Side-chain preferences of a nanobody interface with DsrF

An aspartate projects from a largely hydrophobic helical face of the target, the Shewanella intracellular sulfur oxidation protein DsrF, and the starting nanobody curls its CDR2 loop around it. All structures and binding outcomes described here are computational estimates, and none has been measured.

Target sequence: MKKICVIFRKSPIGNTSSREGLDFAMLSASFEQEVSIIFTDEAVLHLLPEQQPELVGSKDYLSTFKALSLYDIDTVLVCQNSAVQFGITSKDFNFEAELASEKHIQTLIQQSNEVVVY

Starting nanobody: QVQLVESGGGLVQPGGSLRLSCAASGFELEFYFMNWVRQPPGKGLEWVSAISLFGSFTYYADSVEGRFTIIRDNDKKMVYLQMTSLKTEDTAVYYCARVPPGRKRPRRGEVIPEGQGTQVTVSS

With each chain numbered sequentially, the aspartate is target D23. It forms hydrogen bonds with the binder's S52 and S56 side chains and with the backbone from L53 to S56. Around this polar centre, binder F31, F33, F54 and F57 lie against the target's helices.

1. Y32E+F54W brings a large predicted loss against the starting design. Originally, Y32 in CDR1 only grazes target Y71, while F54 in CDR2 nestles among target R19, L22, D23, Y61 and T64. The variant cannot be placed reliably. The indole may be too bulky for this pocket, although the new charge could also contribute.

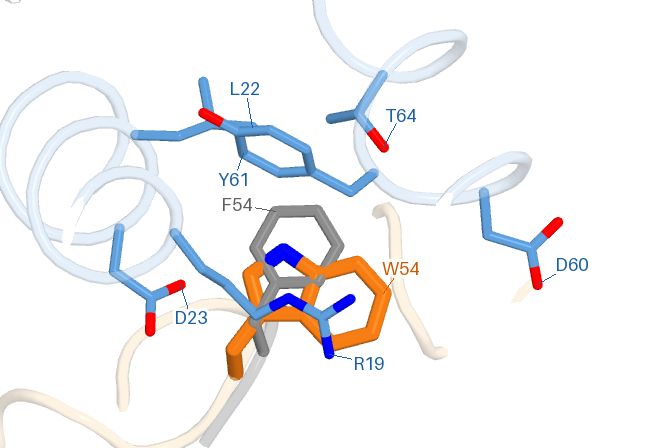
F54W beside target R19, D23 and Y61, with the old side chain in gray, the new one in orange and target residues in blue. These views use one predicted model apiece and draw its polar contacts as dashes; the text follows the consensus of the predictions, so the two can differ.

2. With L53P, predicted affinity rises, and the variant becomes the incumbent. Proline has no amide hydrogen and gives up a backbone hydrogen bond to target D23, but it stays against target M26, and binder S52 now also rests on D23. The ring plausibly holds CDR2 in a shape that suits the aspartate.

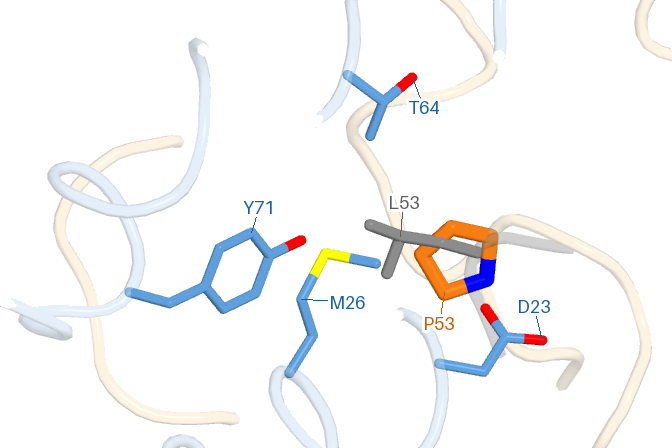
L53P with target D23, M26, T64 and Y71.

3. For P53F+F54S, predicted affinity falls sharply. No dependable complex emerges. The pair replaces the compact proline at target M26 with a bulky ring and strips the pocket by target Y61 of its aromatic occupant; either change could be responsible.

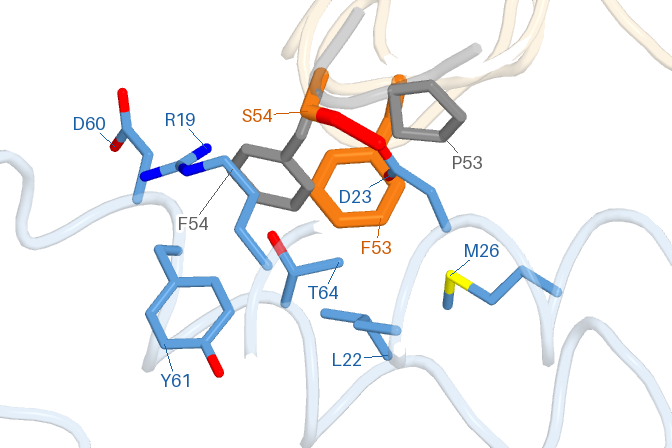
P53F+F54S among target D23, M26, Y61 and T64.

4. F54Y gives a predicted loss. Tyrosine retains target R19, L22 and D23 but loses Y61 and T64, while binder F31 picks up target L70. The added hydroxyl seems to prevent the ring from seating as phenylalanine does.

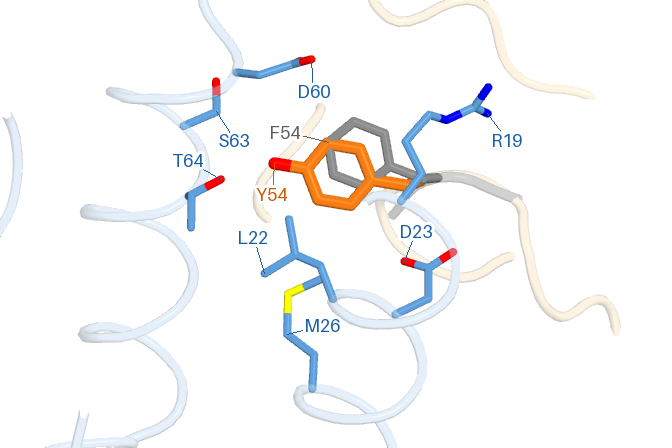
F54Y with target R19, L22, D23 and T64.

5. P106L+R107G, in CDR3, yields a predicted gain and joins L53P in the incumbent. Neither original residue touches the target consistently, nor does the new glycine, but L106 reaches target F31. This hydrophobic contact may help, as may a more flexible loop or the removal of a charge.

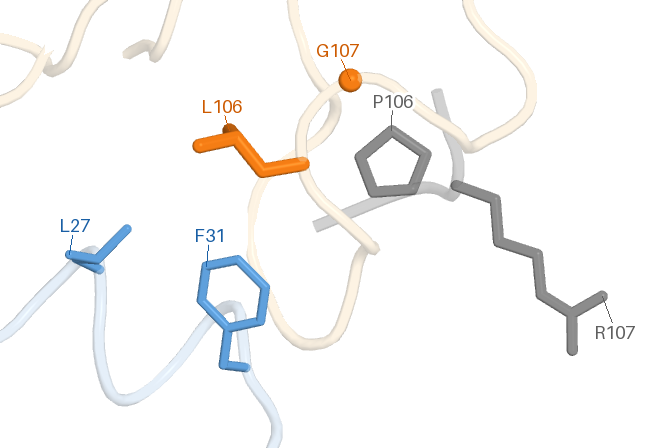
P106L+R107G near target L27 and F31, with the old binder superimposed on the new pose.

6. E28D+F54Y produces a large predicted loss. Binder position 28, in CDR1, makes no lasting contact with either acid in place. Y54 keeps the backbone bond to target D23 but no longer lies against D23 or T64. This again suggests a poor fit for tyrosine, though an indirect effect of E28D cannot be excluded.

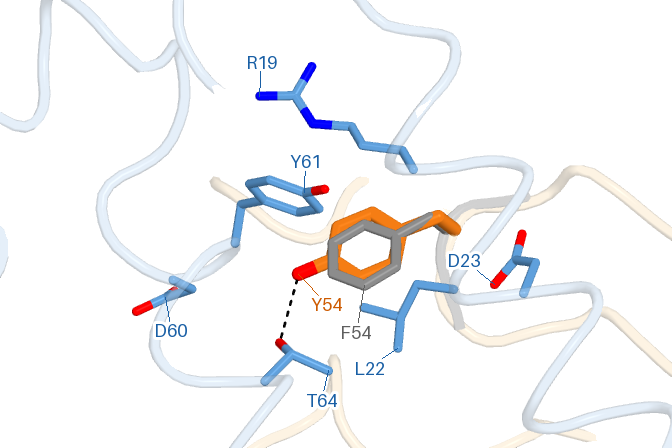
F54Y surrounded by target R19, L22, D23, Y61 and T64.

7. Under P53L+F54Y, predicted affinity falls steeply. Leucine restores the backbone bond to target D23, and tyrosine bonds to target T64, but Y54 loses packing against D23 and binder L106 leaves target F31. The extra hydrogen bonds apparently cannot replace what proline and phenylalanine provide, in agreement with trials 2 and 4.

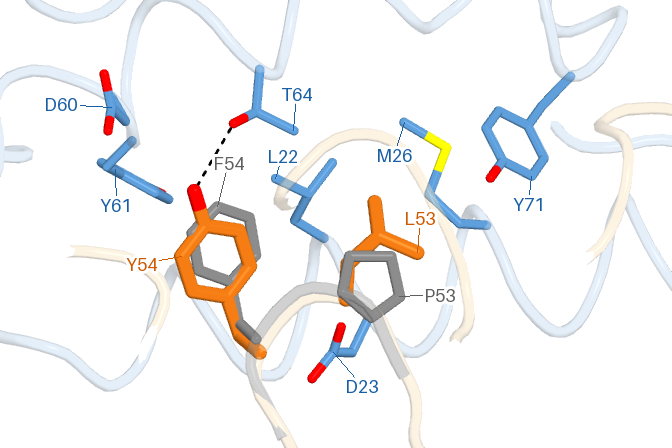
P53L+F54Y with target D23, M26, Y61 and T64.

8. K104R+L106A leaves predicted affinity about level, so the incumbent stands. Where K104 merely brushes target S30, arginine lies against the oppositely charged target E32, while alanine forfeits the contact with target F31. The two effects may cancel, or both contacts may matter little.

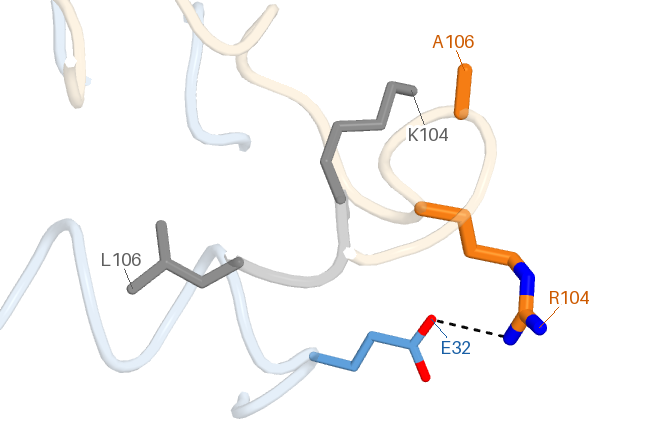
K104R+L106A near target E32, with the old binder superimposed on the new pose.

9. F33H incurs a large predicted loss. In the incumbent, this CDR1 phenylalanine spans target M26, L27 and Y71, whereas histidine retains only L27. The smaller, more polar ring probably leaves a hydrophobic patch poorly covered, and it forms no hydrogen bond in return.

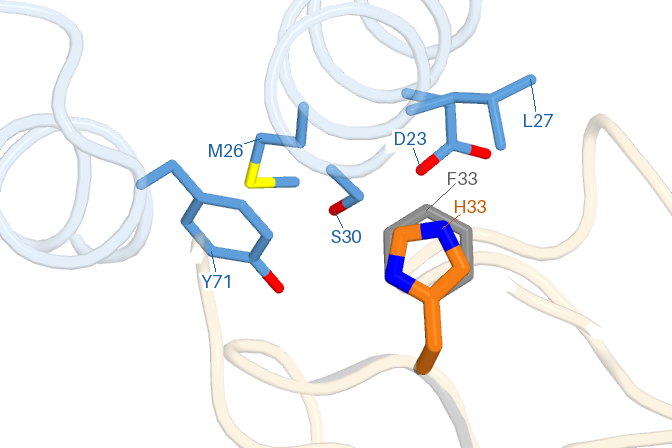
F33H facing target M26, L27, S30 and Y71.

10. E30Y makes no appreciable predicted difference and is not retained. This CDR1 edit removes a negative charge from beside target D60 and lays a ring against D60 and S63. Both changes look favourable, so the contacts do not explain the neutral result.

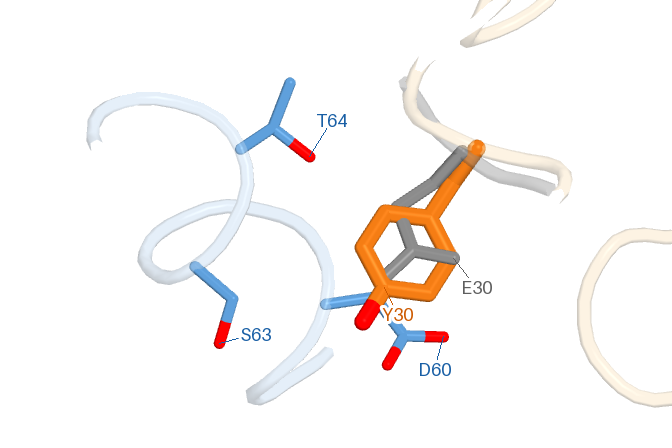
E30Y beside target D60, S63 and T64.

11. With S52E, predicted affinity falls far below that of the incumbent. Serine both touches and hydrogen-bonds to target D23, whereas the glutamate variant finds no convincing binding mode. A longer, negatively charged side chain would be expected to crowd and repel the aspartate.

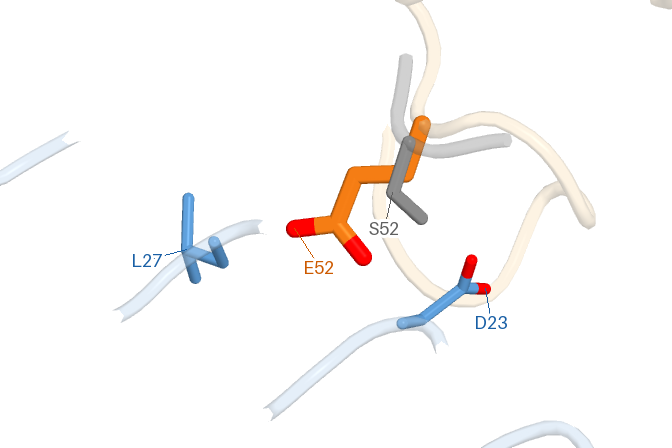
S52E next to target D23 and L27.

12. F33Y+F54W results in a large predicted loss. Y33 preserves the contacts with target M26, L27 and Y71 and adds a bond to the D23 backbone. W54 reaches target D60 and bonds to T64, but surrenders packing against L22, D23 and T64. An ill-fitting indole is the likelier cause, although neither edit is tested alone.

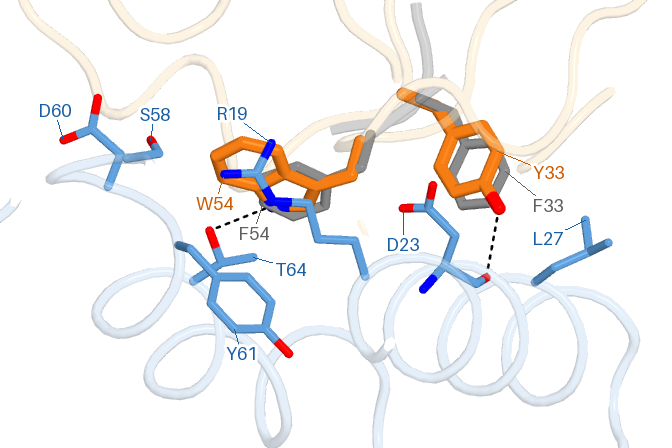
F33Y+F54W with target R19, D23, L27, D60, Y61 and T64.

13. E30Y+S56R carries a heavy predicted loss. In the incumbent, S56 sits against target E20 and bonds to D23 through both backbone and hydroxyl; the variant has no reliable placement. Because E30Y alone is neutral, suspicion falls on arginine, which may be too large here despite its complementary charge.

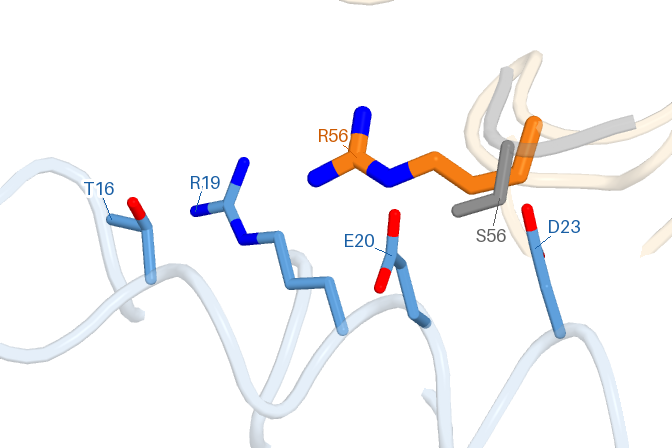
S56R near target T16, R19, E20 and D23.

14. For P101V+G102Y, in CDR3, predicted affinity falls. Valine loses the proline's hold on target L70 and Y71. Glycine skims target S30, L70, Y71 and D72, but tyrosine skims only S30. The loop appears to fit this edge of the site less closely, even though binder F31 gains target S63.

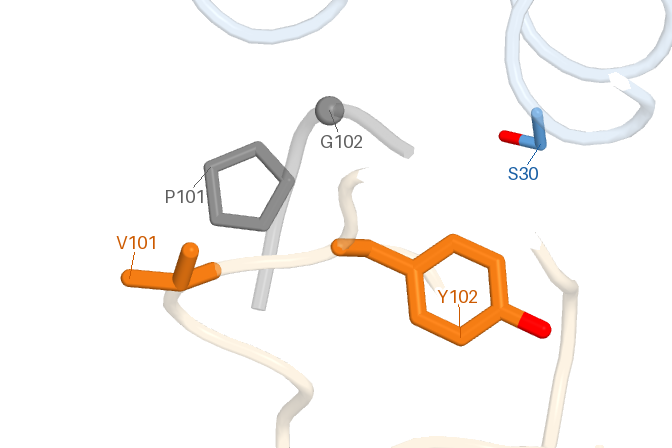
P101V+G102Y near target S30, with the old binder superimposed on the new pose.

15. F33Q+F57Y brings a predicted gain, and both edits enter the incumbent. Q33 keeps target L27 and trades packing on M26 and Y71 for a hydrogen bond to S30 and a backbone bond to Y71. Y57 still covers target D23, F24 and L27, now also touches E20, and bonds to E20 and Y118. The pose shifts as well. Binder E30 leaves the like-charged target D60 and bonds through its backbone to T64, binder Y32 and W47 meet target L70 and F31 respectively, and binder F54 loses target L22. The new polar contacts may underlie the gain, but neither edit can be credited separately.

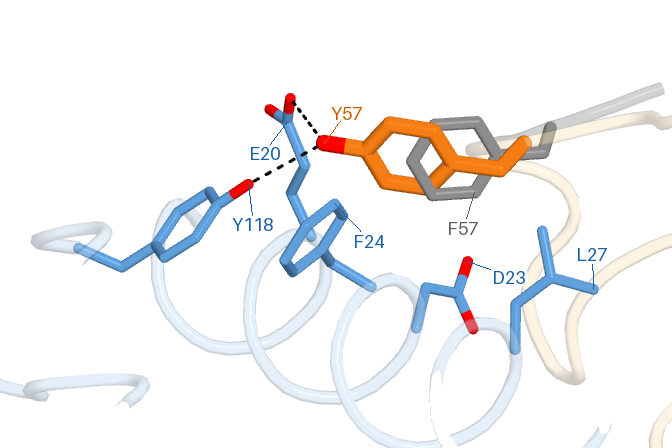
F57Y among target E20, D23, F24, L27 and Y118.

16. F54N causes a large predicted loss. Phenylalanine now lies among target R19, D23, D60, Y61 and T64, and with asparagine the binder's position becomes uncertain. A short polar amide presumably cannot fill the space that the ring occupies.

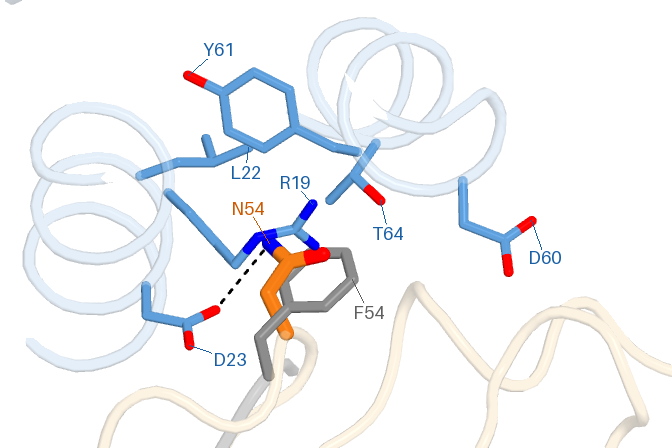
F54N with target R19, D23, D60, Y61 and T64.

17. With Y32R, predicted affinity falls. Tyrosine rests on target L70, whereas arginine makes only glancing contact with L70 and Y71. Binder R103 gains a bond to the backbone of target D72, but binder Y57 loses its bond to target E20. An aromatic ring seems a better partner for the leucine than a flexible, charged chain.

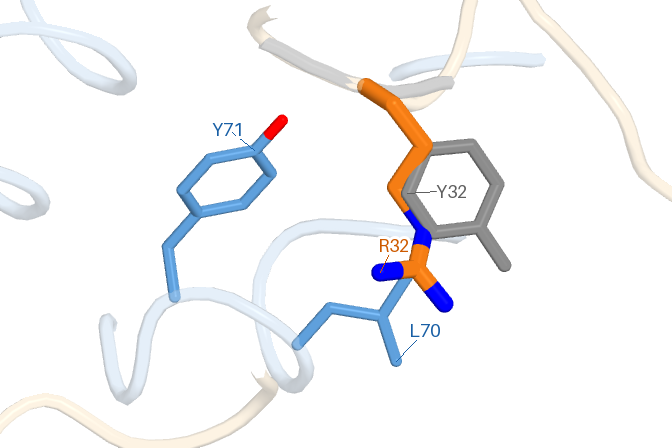
Y32R beside target L70 and Y71.

The best design of the series carries F33Q+L53P+F57Y+P106L+R107G. Its interface is modelled with confidence, and its predicted affinity is far above that of the starting nanobody.

Final nanobody: QVQLVESGGGLVQPGGSLRLSCAASGFELEFYQMNWVRQPPGKGLEWVSAISPFGSYTYYADSVEGRFTIIRDNDKKMVYLQMTSLKTEDTAVYYCARVPPGRKRLGRGEVIPEGQGTQVTVSS

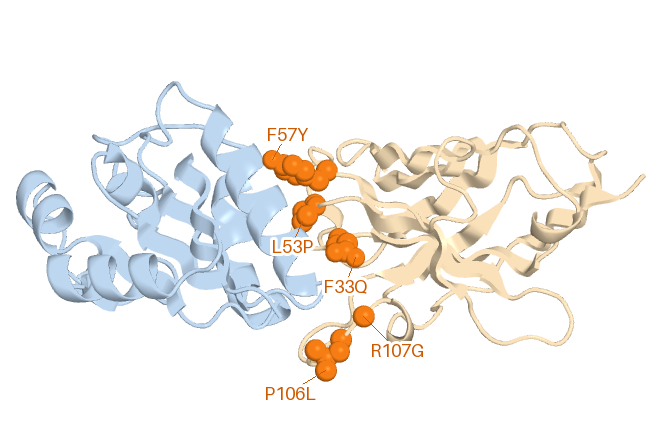
The whole final complex, with the target in pale blue, the binder in pale orange and side chains that differ from the start as orange spheres.

The predictions favour a binder whose CDR2 closely encloses target D23, with small hydrogen-bonding serines at 52 and 56, proline at 53, and phenylalanine at 54 between target R19, Y61 and T64. They favour binder Q33 and Y57 as a pair, which cover target L27 while bonding to S30, E20 and Y118. At the periphery, they prefer binder Y32 against target L70, the retention of P101 with G102, and L106 with G107, although the leucine may be dispensable. Binder positions 30 and 104 appear tolerant of the substitutions tried.

The same predictions argue against replacing binder F54, since every variant with a larger or more polar residue there fares worse. They also disfavour long charged side chains at 52 and 56, histidine at 33 and arginine at 32. In these models, added hydrogen bonds do not make up for a poorly fitting residue in the pocket beside the aspartate.